The starting design is a 76-residue helical minibinder set against KLTH0G17842p from Lachancea, or what may be one domain of that protein.

Target sequence: MKNDVDAAISSRSTRPKKMDASEHPSHSGGQLLYLNAETGLEASDSPGCFQYIADKVLPSLLGELDLPKCYVRYLSKNTKIEEYVADLASQFADNKALVLYSYGSHVQKAVTIIELAKRRIAVETPGAGLDHRNKLSRFVNIVPGRNELLERKINVPILVALITRKTDAPLR

Starting binder: NKELNEFFEGFIENVDLLSDEAIELHDEIILTYMLMDDEMKEFKKDIKKAMKKYKGNKKAMKVLKRLLKKLEKKMQ

This is the structural model for those sequences.
């Protein structure tokens, strides 16, 4: 919408919190940045972070996706591996390009799910060639250091995995 | 970095099950953590501890030695 200029006005000198806010955001809970822009998120907010990746990170890394031909799916440590693997193999069999993403503490399980899905696709869709590409990015988590006057920057990886048929036009 | 250490430990513990492609991805994820100088020095110690723990595993040692070299290059 074209009225976002009014939102910038809310940061004007009328803030009783301007002194404490500038000191506390760098301290409490950490602040995630993406490409030096504030996300307004903490790393522990998994639903928010996954939504941010879908809305901002995927377009930044991949450009426009042909959504009818893609299955876009986050991979979380809180989901049963067998359900993910079965779902991904089914979507691949249905001729979808898989656009899979994960971040931070979720990445360990995401890598496992990706490998198992590739093995299941080879079994369930024999003869289909498979192309697998990865794109890595990061959030930067700004947290207080041991010296409270110094901030620490902690990288939080963002993994985007692209799994397509070799006979299809590559996504990138 | 607790998340990096958990990722690394799971990576090496399961390295015998990983393809070369998967190993390369794990290396790239580790390098994406963009470690600060003091965190890179601490992680270098973790790699050396893993080399002692897995010294009887040829694949793990090869992977750990390669990762150590990549980390040392990044520290320059």
């Amino acid at each position: 919408m074209k009225n976002d200029v009014d939102a910038a006005i809310s940061s004007r000198s009328t803030r009783p919190k301007k002194m404490d806010a500038s000191e506390h955001p760098s301290h409490s809970g950490g602040q995630l940045l993406y490409l030096n822009a504030e996300t307004g998120l903490e790393a522990s907010d998994s639903p928010g972070c996954f939504q941010y990746i879908a809305d901002k990170v995927l377009p930044s890394l991949l450009g426009e996706l042909d959504l009818p031909k893609c299955y876009v799916r986050y991979l979380s440590k809180n989901t049963k591996i067998e359900e993910y693997v079965a779902d991904l193999a089914s979507q691949f069999a249905d001729n979808k390009a898989l656009v899979l993403y994960s971040y931070g503490s979720h990445v360990q399980k995401a890598v496992t799910i990706i490998e198992l899905a590739k093995r299941r696709i080879a079994v369930e869709t024999p003869g289909a060639g498979l192309d697998h590409r990865n794109k890595l990015s990061r959030f930067v988590n700004i947290v207080p250091g041991r010296n409270e006057l110094l901030e620490r920057k902690i990288n939080v990886p963002i993994l985007v995995a692209l799994i397509t048929r070799k006979t299809d036009a590559p996504l990138r | 970095n607790k998340e990096l250490n958990e990722f690394f430990e799971g990576f090496i513990e399961n390295v015998d099950l990983l393809s070369d492609e998967a190993i390369e991805l794990h290396d790239e994820i580790i390098l994406t953590y963009m470690l600060m100088d003091d965190e890179m020095k601490e992680f270098k110690k973790d790699i050396k501890k893993a080399m002692k723990k897995y010294k009887g595993n040829k694949k793990a040692m090869k992977v750990l030695k390669r990762l150590l070299k990549k980390l040392e290059k990044k520290m320059q």

All structures and outcomes here are computed, not measured by experiment.

The binder's second helix makes most of the contact. Its A22 and H26 lie against E115 and V111 on a target helix, while L25, E28, I29 and Y33 cover a strand surface formed by the target's N134, L136 and P157. From the first helix, F7 rests on target Q108. Salt bridges join binder E21 to target K118 and binder E39 to target R152.

Each variant is made from the best design so far, called the parent, and compared with it.

Where I29A is made, the binder's predicted affinity drops sharply. The second-helix isoleucine spans target V107 and L136, whereas alanine reaches only L136. The binder shifts, and its T32 loses a backbone hydrogen bond to target N155. A sizeable hydrophobic side chain probably helps seat this helix.

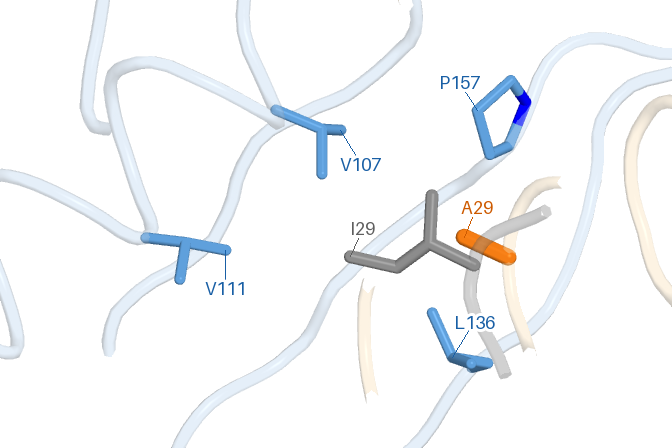
I29A, with the old side chain in gray, the new one in orange and target V107, V111, L136 and P157 in blue. The close-ups each come from a single predicted structure, whose polar contacts are dashed; the description keeps to bonds found in a majority of the models.

According to the prediction, S19D makes the binder worse at holding the target. This loop serine only grazes target E115. Aspartate forms a salt bridge with target K118 but also brings a negative charge close to E115, and that repulsion may outweigh the new pairing.

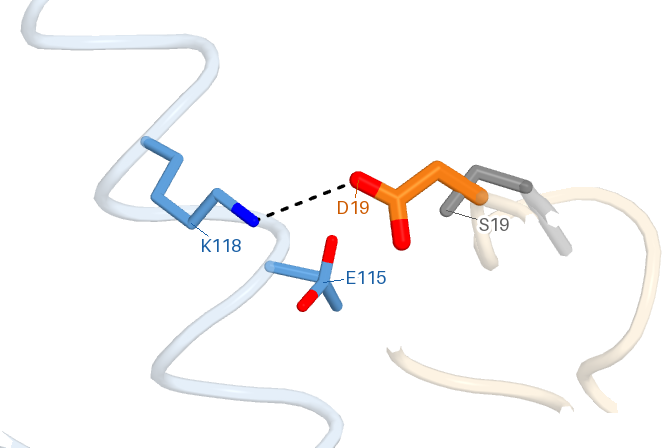
S19D beside target E115 and K118.

The computed affinity conferred by L25T trails far behind the parent's. In the second helix, leucine's packing against target N134 gives way to a hydrogen bond from threonine, and the binder moves. The polar contact seems a poor trade for leucine's reach and shape.

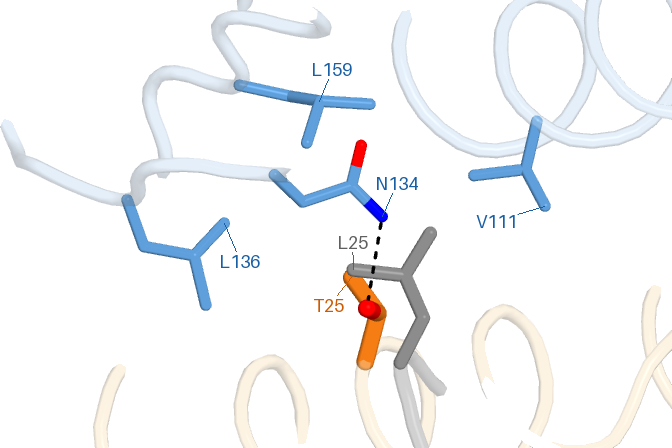
L25T with target V111, N134, L136 and L159.

Where E3R, G10H and I29Q are made together, predicted affinity falls steeply. In the parent, first-helix E3 rests on target S105, G10 skims Q108, and I29 contacts V107 and L136. The variant cannot be placed reliably on the target. Polar glutamine on a hydrophobic patch is a plausible cause, but the three effects cannot be separated.

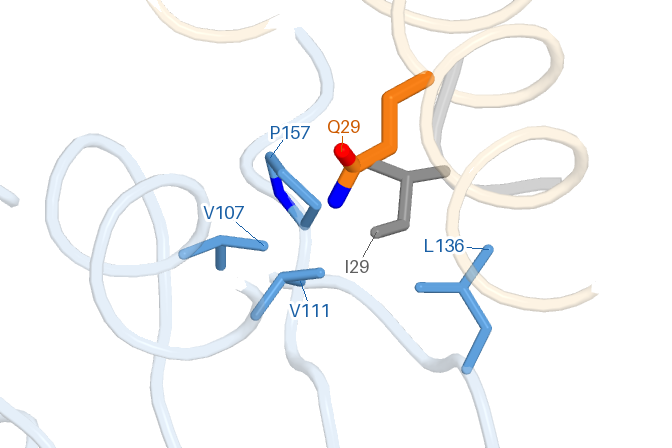
I29Q with target V107, V111, L136 and P157.

According to the prediction, E3Y, G10N and M34Y together make the binder better at holding the target. At the end of the second helix, M34 contacts target N155, while its replacement tyrosine lies against P157 and hydrogen-bonds to the backbone of G104. Binder N10 adds packing and a hydrogen bond at target Q108, and Y3 hardly reaches S105. This variant alone cannot say which edit helps, and all three pass into the new parent.

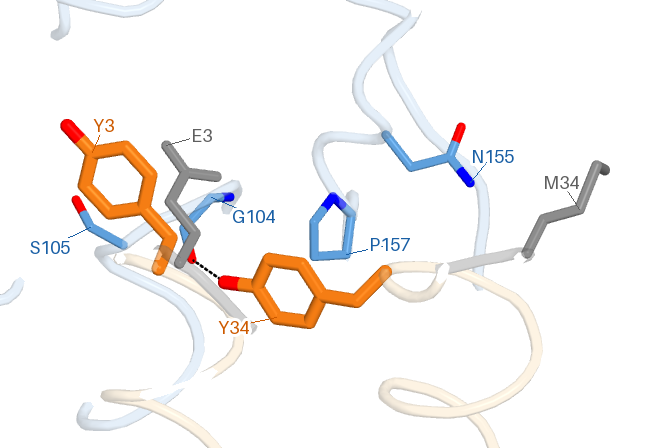
M34Y and E3Y with target G104, S105, N155 and P157, the old binder laid onto the new pose.

The modelled affinity with F11L trails that of the parent. Neither side chain at this first-helix position keeps a steady contact with the target, though neighbouring N10 loses its hydrogen bond to target Q108. The ring may support the binder's own structure, but the contacts leave the cause open.

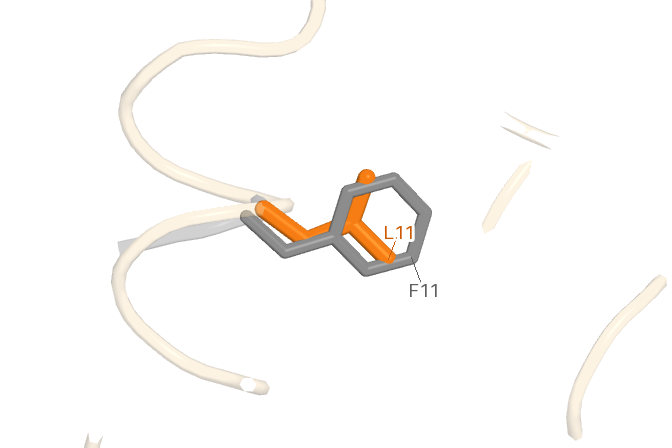
F11L, with the old binder laid onto the new pose and no target residue near enough to draw.

With E21R, expected affinity plunges. The second-helix glutamate pairs with target K118, and the arginine variant has no dependable placement. Reversing the charge would put two positive groups side by side, which may cost more than simply losing the salt bridge.

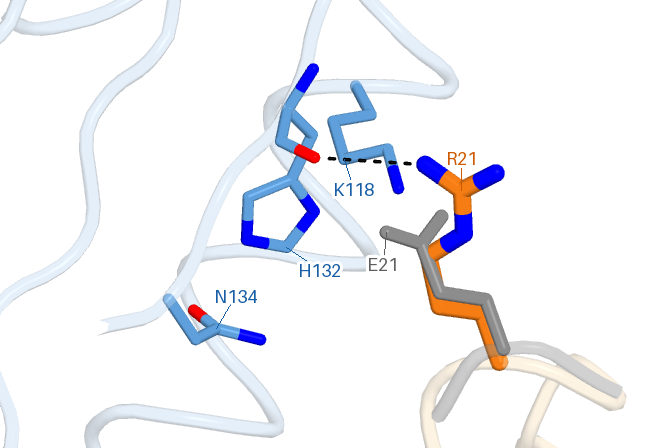
E21R with target K118, H132 and N134.

S19R is predicted to make the binder much worse at holding the target. In this parent, the loop serine hydrogen-bonds to target E115 through both backbone and side chain. Arginine gives up those bonds and lies against the like-charged target R119. With both charges faring badly here, the site appears to suit a small, neutral, polar residue.

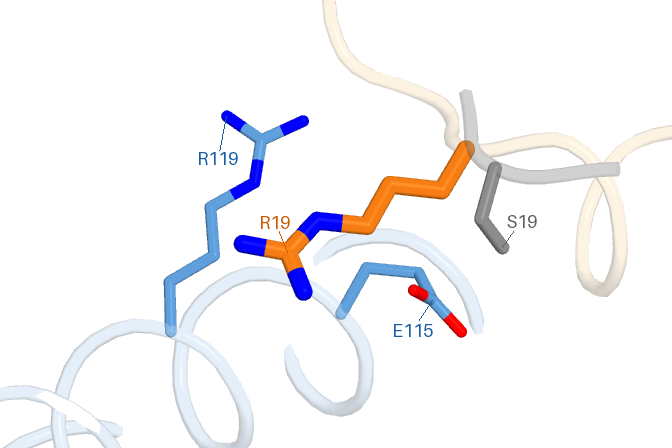
S19R beside target E115 and R119.

The computed affinity conferred by E6K and L18G falls far short of the parent's. Position 6, in the first helix, has no lasting target contact before or after. In the loop, glycine removes leucine's faint touch on target E115, and binder N10 again loses its bond to Q108. A looser loop could be responsible, but these small contact changes do not explain so large a loss.

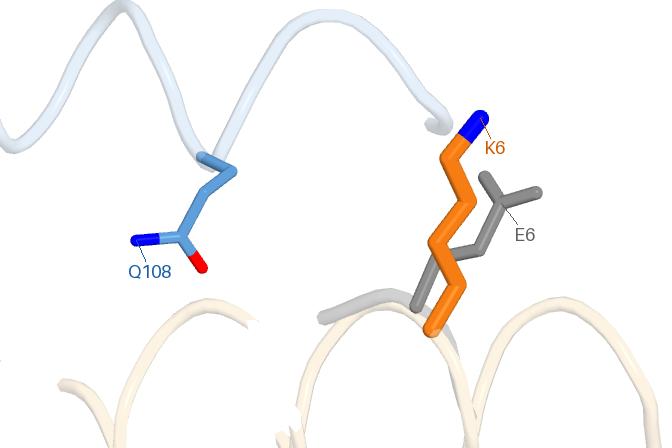
E6K with target Q108.

Where L25M and Y33W are made, predicted affinity drops a long way. Both sit in the second helix. Methionine keeps target N134 and L159 but exchanges L136 for V111. Tryptophan keeps R138 and gains a backbone hydrogen bond to N155, yet loses tyrosine's packing on L136, S137 and P157. Thinner coverage of the strands is a likely reason, with either edit possibly to blame.

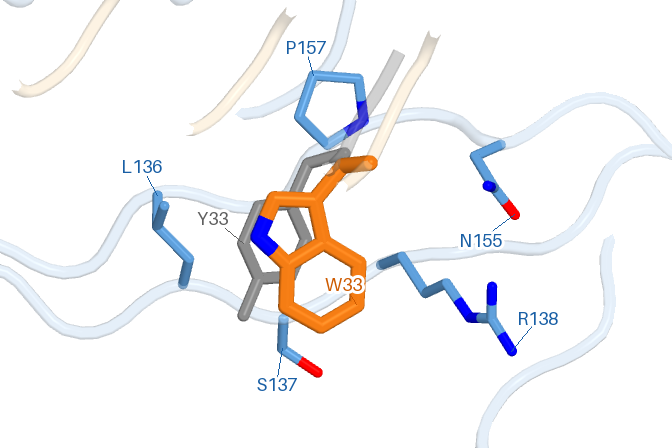
Y33W with target L136, S137, R138, N155 and P157.

According to the prediction, Y3E and N10G make the binder better at holding the target. Both restore starting residues in the first helix. Glutamate, like the tyrosine it replaces, only brushes the target near S105, and glycine gives up asparagine's packing and hydrogen bond at Q108, so the contacts do not explain the gain. This becomes the parent. It differs from the start only by M34Y, which shows that edit is favorable on its own.

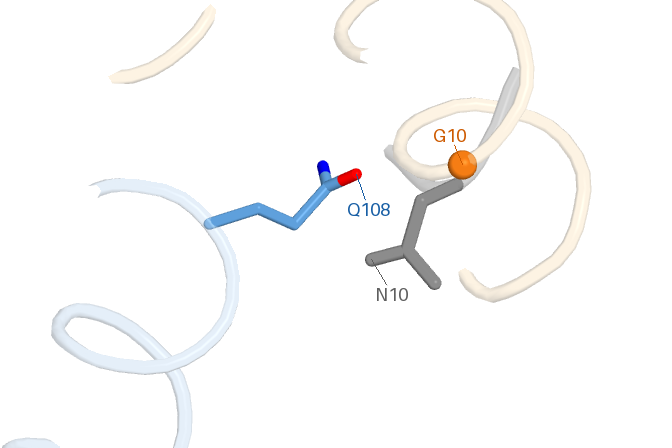
N10G beside target Q108.

The modelled affinity conferred by N14D exceeds the parent's. The first-helix asparagine has no steady partner on the target. Aspartate forms a salt bridge with target K109, hydrogen-bonds to Q108 and T112, and packs against T112. Its negative charge probably anchors a side chain of much the same size to this polar patch. Binder E21 loses its links to target K118 and H132, evidently an affordable price, and N14D joins M34Y in the parent.

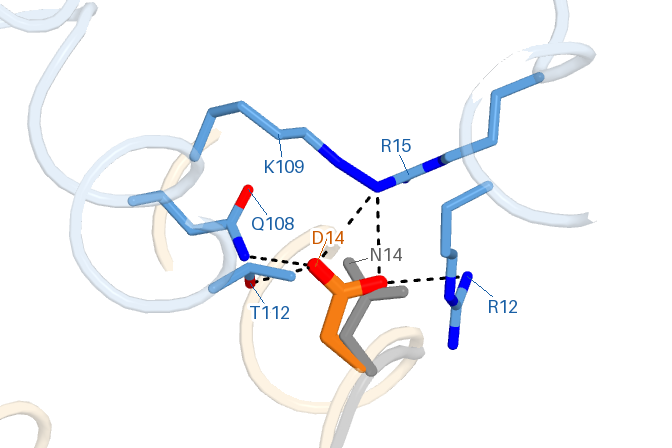
N14D with target R12, R15, Q108, K109 and T112, the old binder laid onto the new pose.

Where A22E is made, expected affinity falls sharply. The second-helix alanine sits directly against target E115, and with glutamate there the model finds no convincing pose. Extra bulk and a negative charge facing another could both contribute.

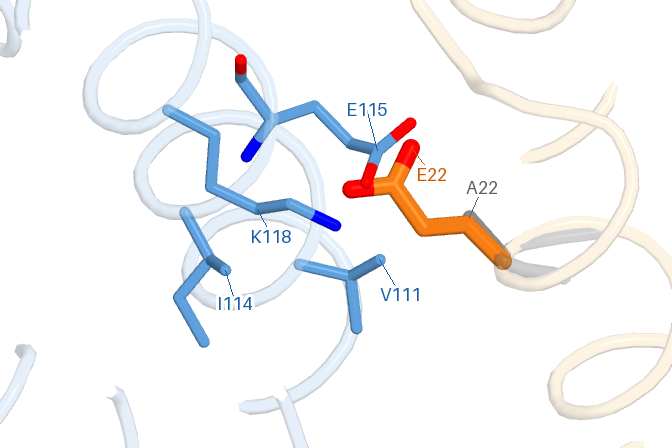
A22E with target V111, I114, E115 and K118, the variant laid onto the earlier design's pose.

E13H and A22I together are predicted to leave the binder far worse at holding the target. First-helix position 13 makes no regular target contact either way. Isoleucine adds target V111 and H132 to alanine's contact with E115, but binder D14 loses its salt bridge to K109 and H26 comes off V111. Crowding at position 22 would fit both this result and A22E, although E13H may play a part.

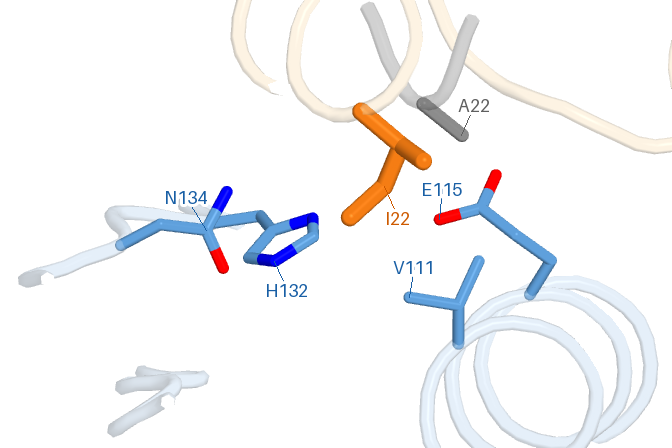
A22I with target V111, E115, H132 and N134.

The computed affinity with E28Y roughly equals the parent's. Glutamate and tyrosine both lean on target L136 from the second helix, suggesting that this contact needs neither the charge nor the ring. The parent keeps E28.

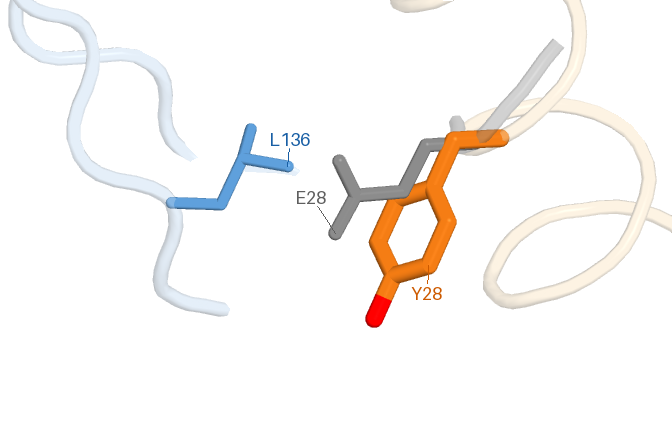
E28Y beside target L136.

Where F7M is made, predicted affinity declines. The first-helix phenylalanine covers target V107 and Q108, while methionine retains only Q108. Farther away, binder E39 loses its salt bridge to target R152. A broad, rigid ring seems to fit this surface better than a flexible chain.

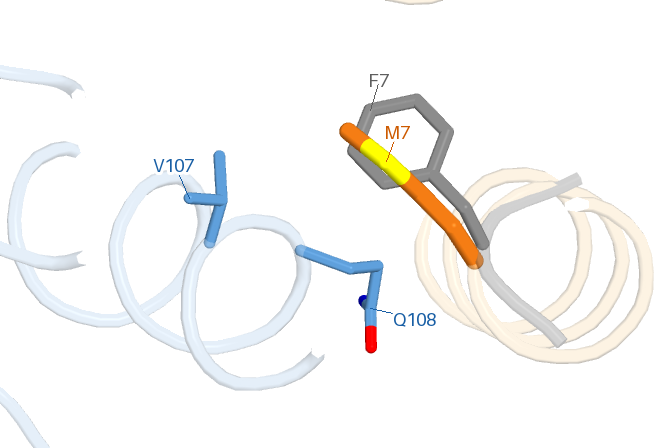
F7M with target V107 and Q108.

According to the prediction, F11Y, D14W and L25I make the binder much worse at holding the target. Position 11 only skims target Q108 with either ring. Tryptophan loses all of aspartate's contacts with Q108, K109 and T112, and isoleucine exchanges target L159 for V111. Both changes affect sites already seen to matter, but their shares of the loss are unknown.

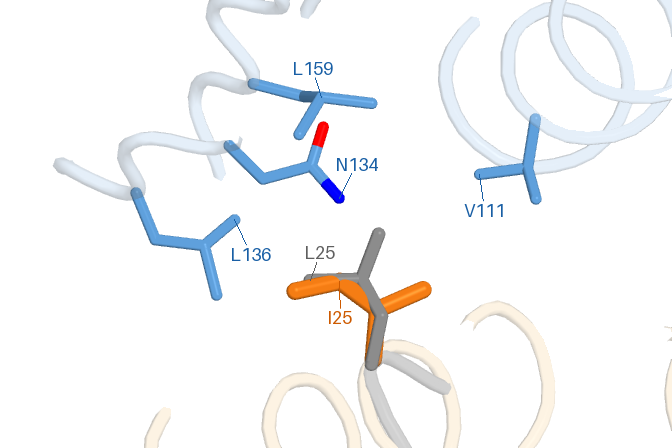
L25I with target V111, N134, L136 and L159.

The best design overall carries N14D and M34Y. It is predicted to bind far better than the start, and its interface is modelled with confidence.

Final binder: NKELNEFFEGFIEDVDLLSDEAIELHDEIILTYYLMDDEMKEFKKDIKKAMKKYKGNKKAMKVLKRLLKKLEKKMQ

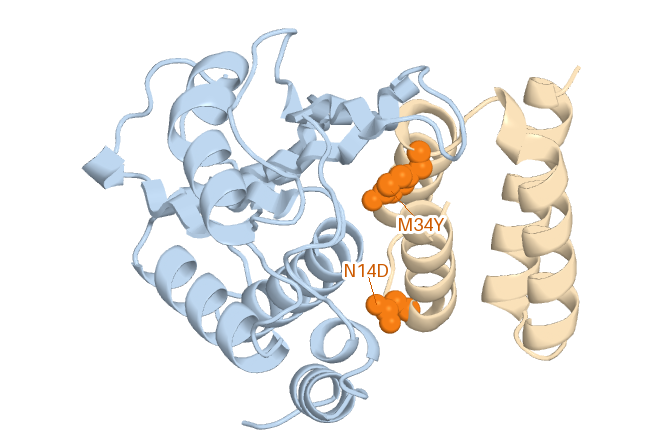
The final complex, with the target in pale blue, the binder in pale orange and the N14D and M34Y side chains as orange spheres.

The predictions favor a binder that covers the target's helix and its neighbouring strands together. Along the helix, they favor phenylalanine at binder position 7 against V107 and Q108, aspartate at 14 to engage Q108, K109 and T112, and small neutral residues facing E115: serine at 19 and alanine at 22. Over the strands, they favor leucine at 25 and isoleucine at 29 on the patch around L136, with tyrosine at 34 reaching P157 and the G104 backbone. The best design also keeps Y33 against target L136 and R138, and acidic D38 and E39 beside target R152, though none of these is tested alone. Position 28 accepts either glutamate or tyrosine.

On the binder, the predictions argue against either charge at 19, a positive charge at 21, added bulk at 22, smaller or polar side chains at 25 and 29, and removing the rings at 7 and 11. An extra hydrogen bond or salt bridge is no assurance of a gain, especially when it costs hydrophobic packing or brings like charges together.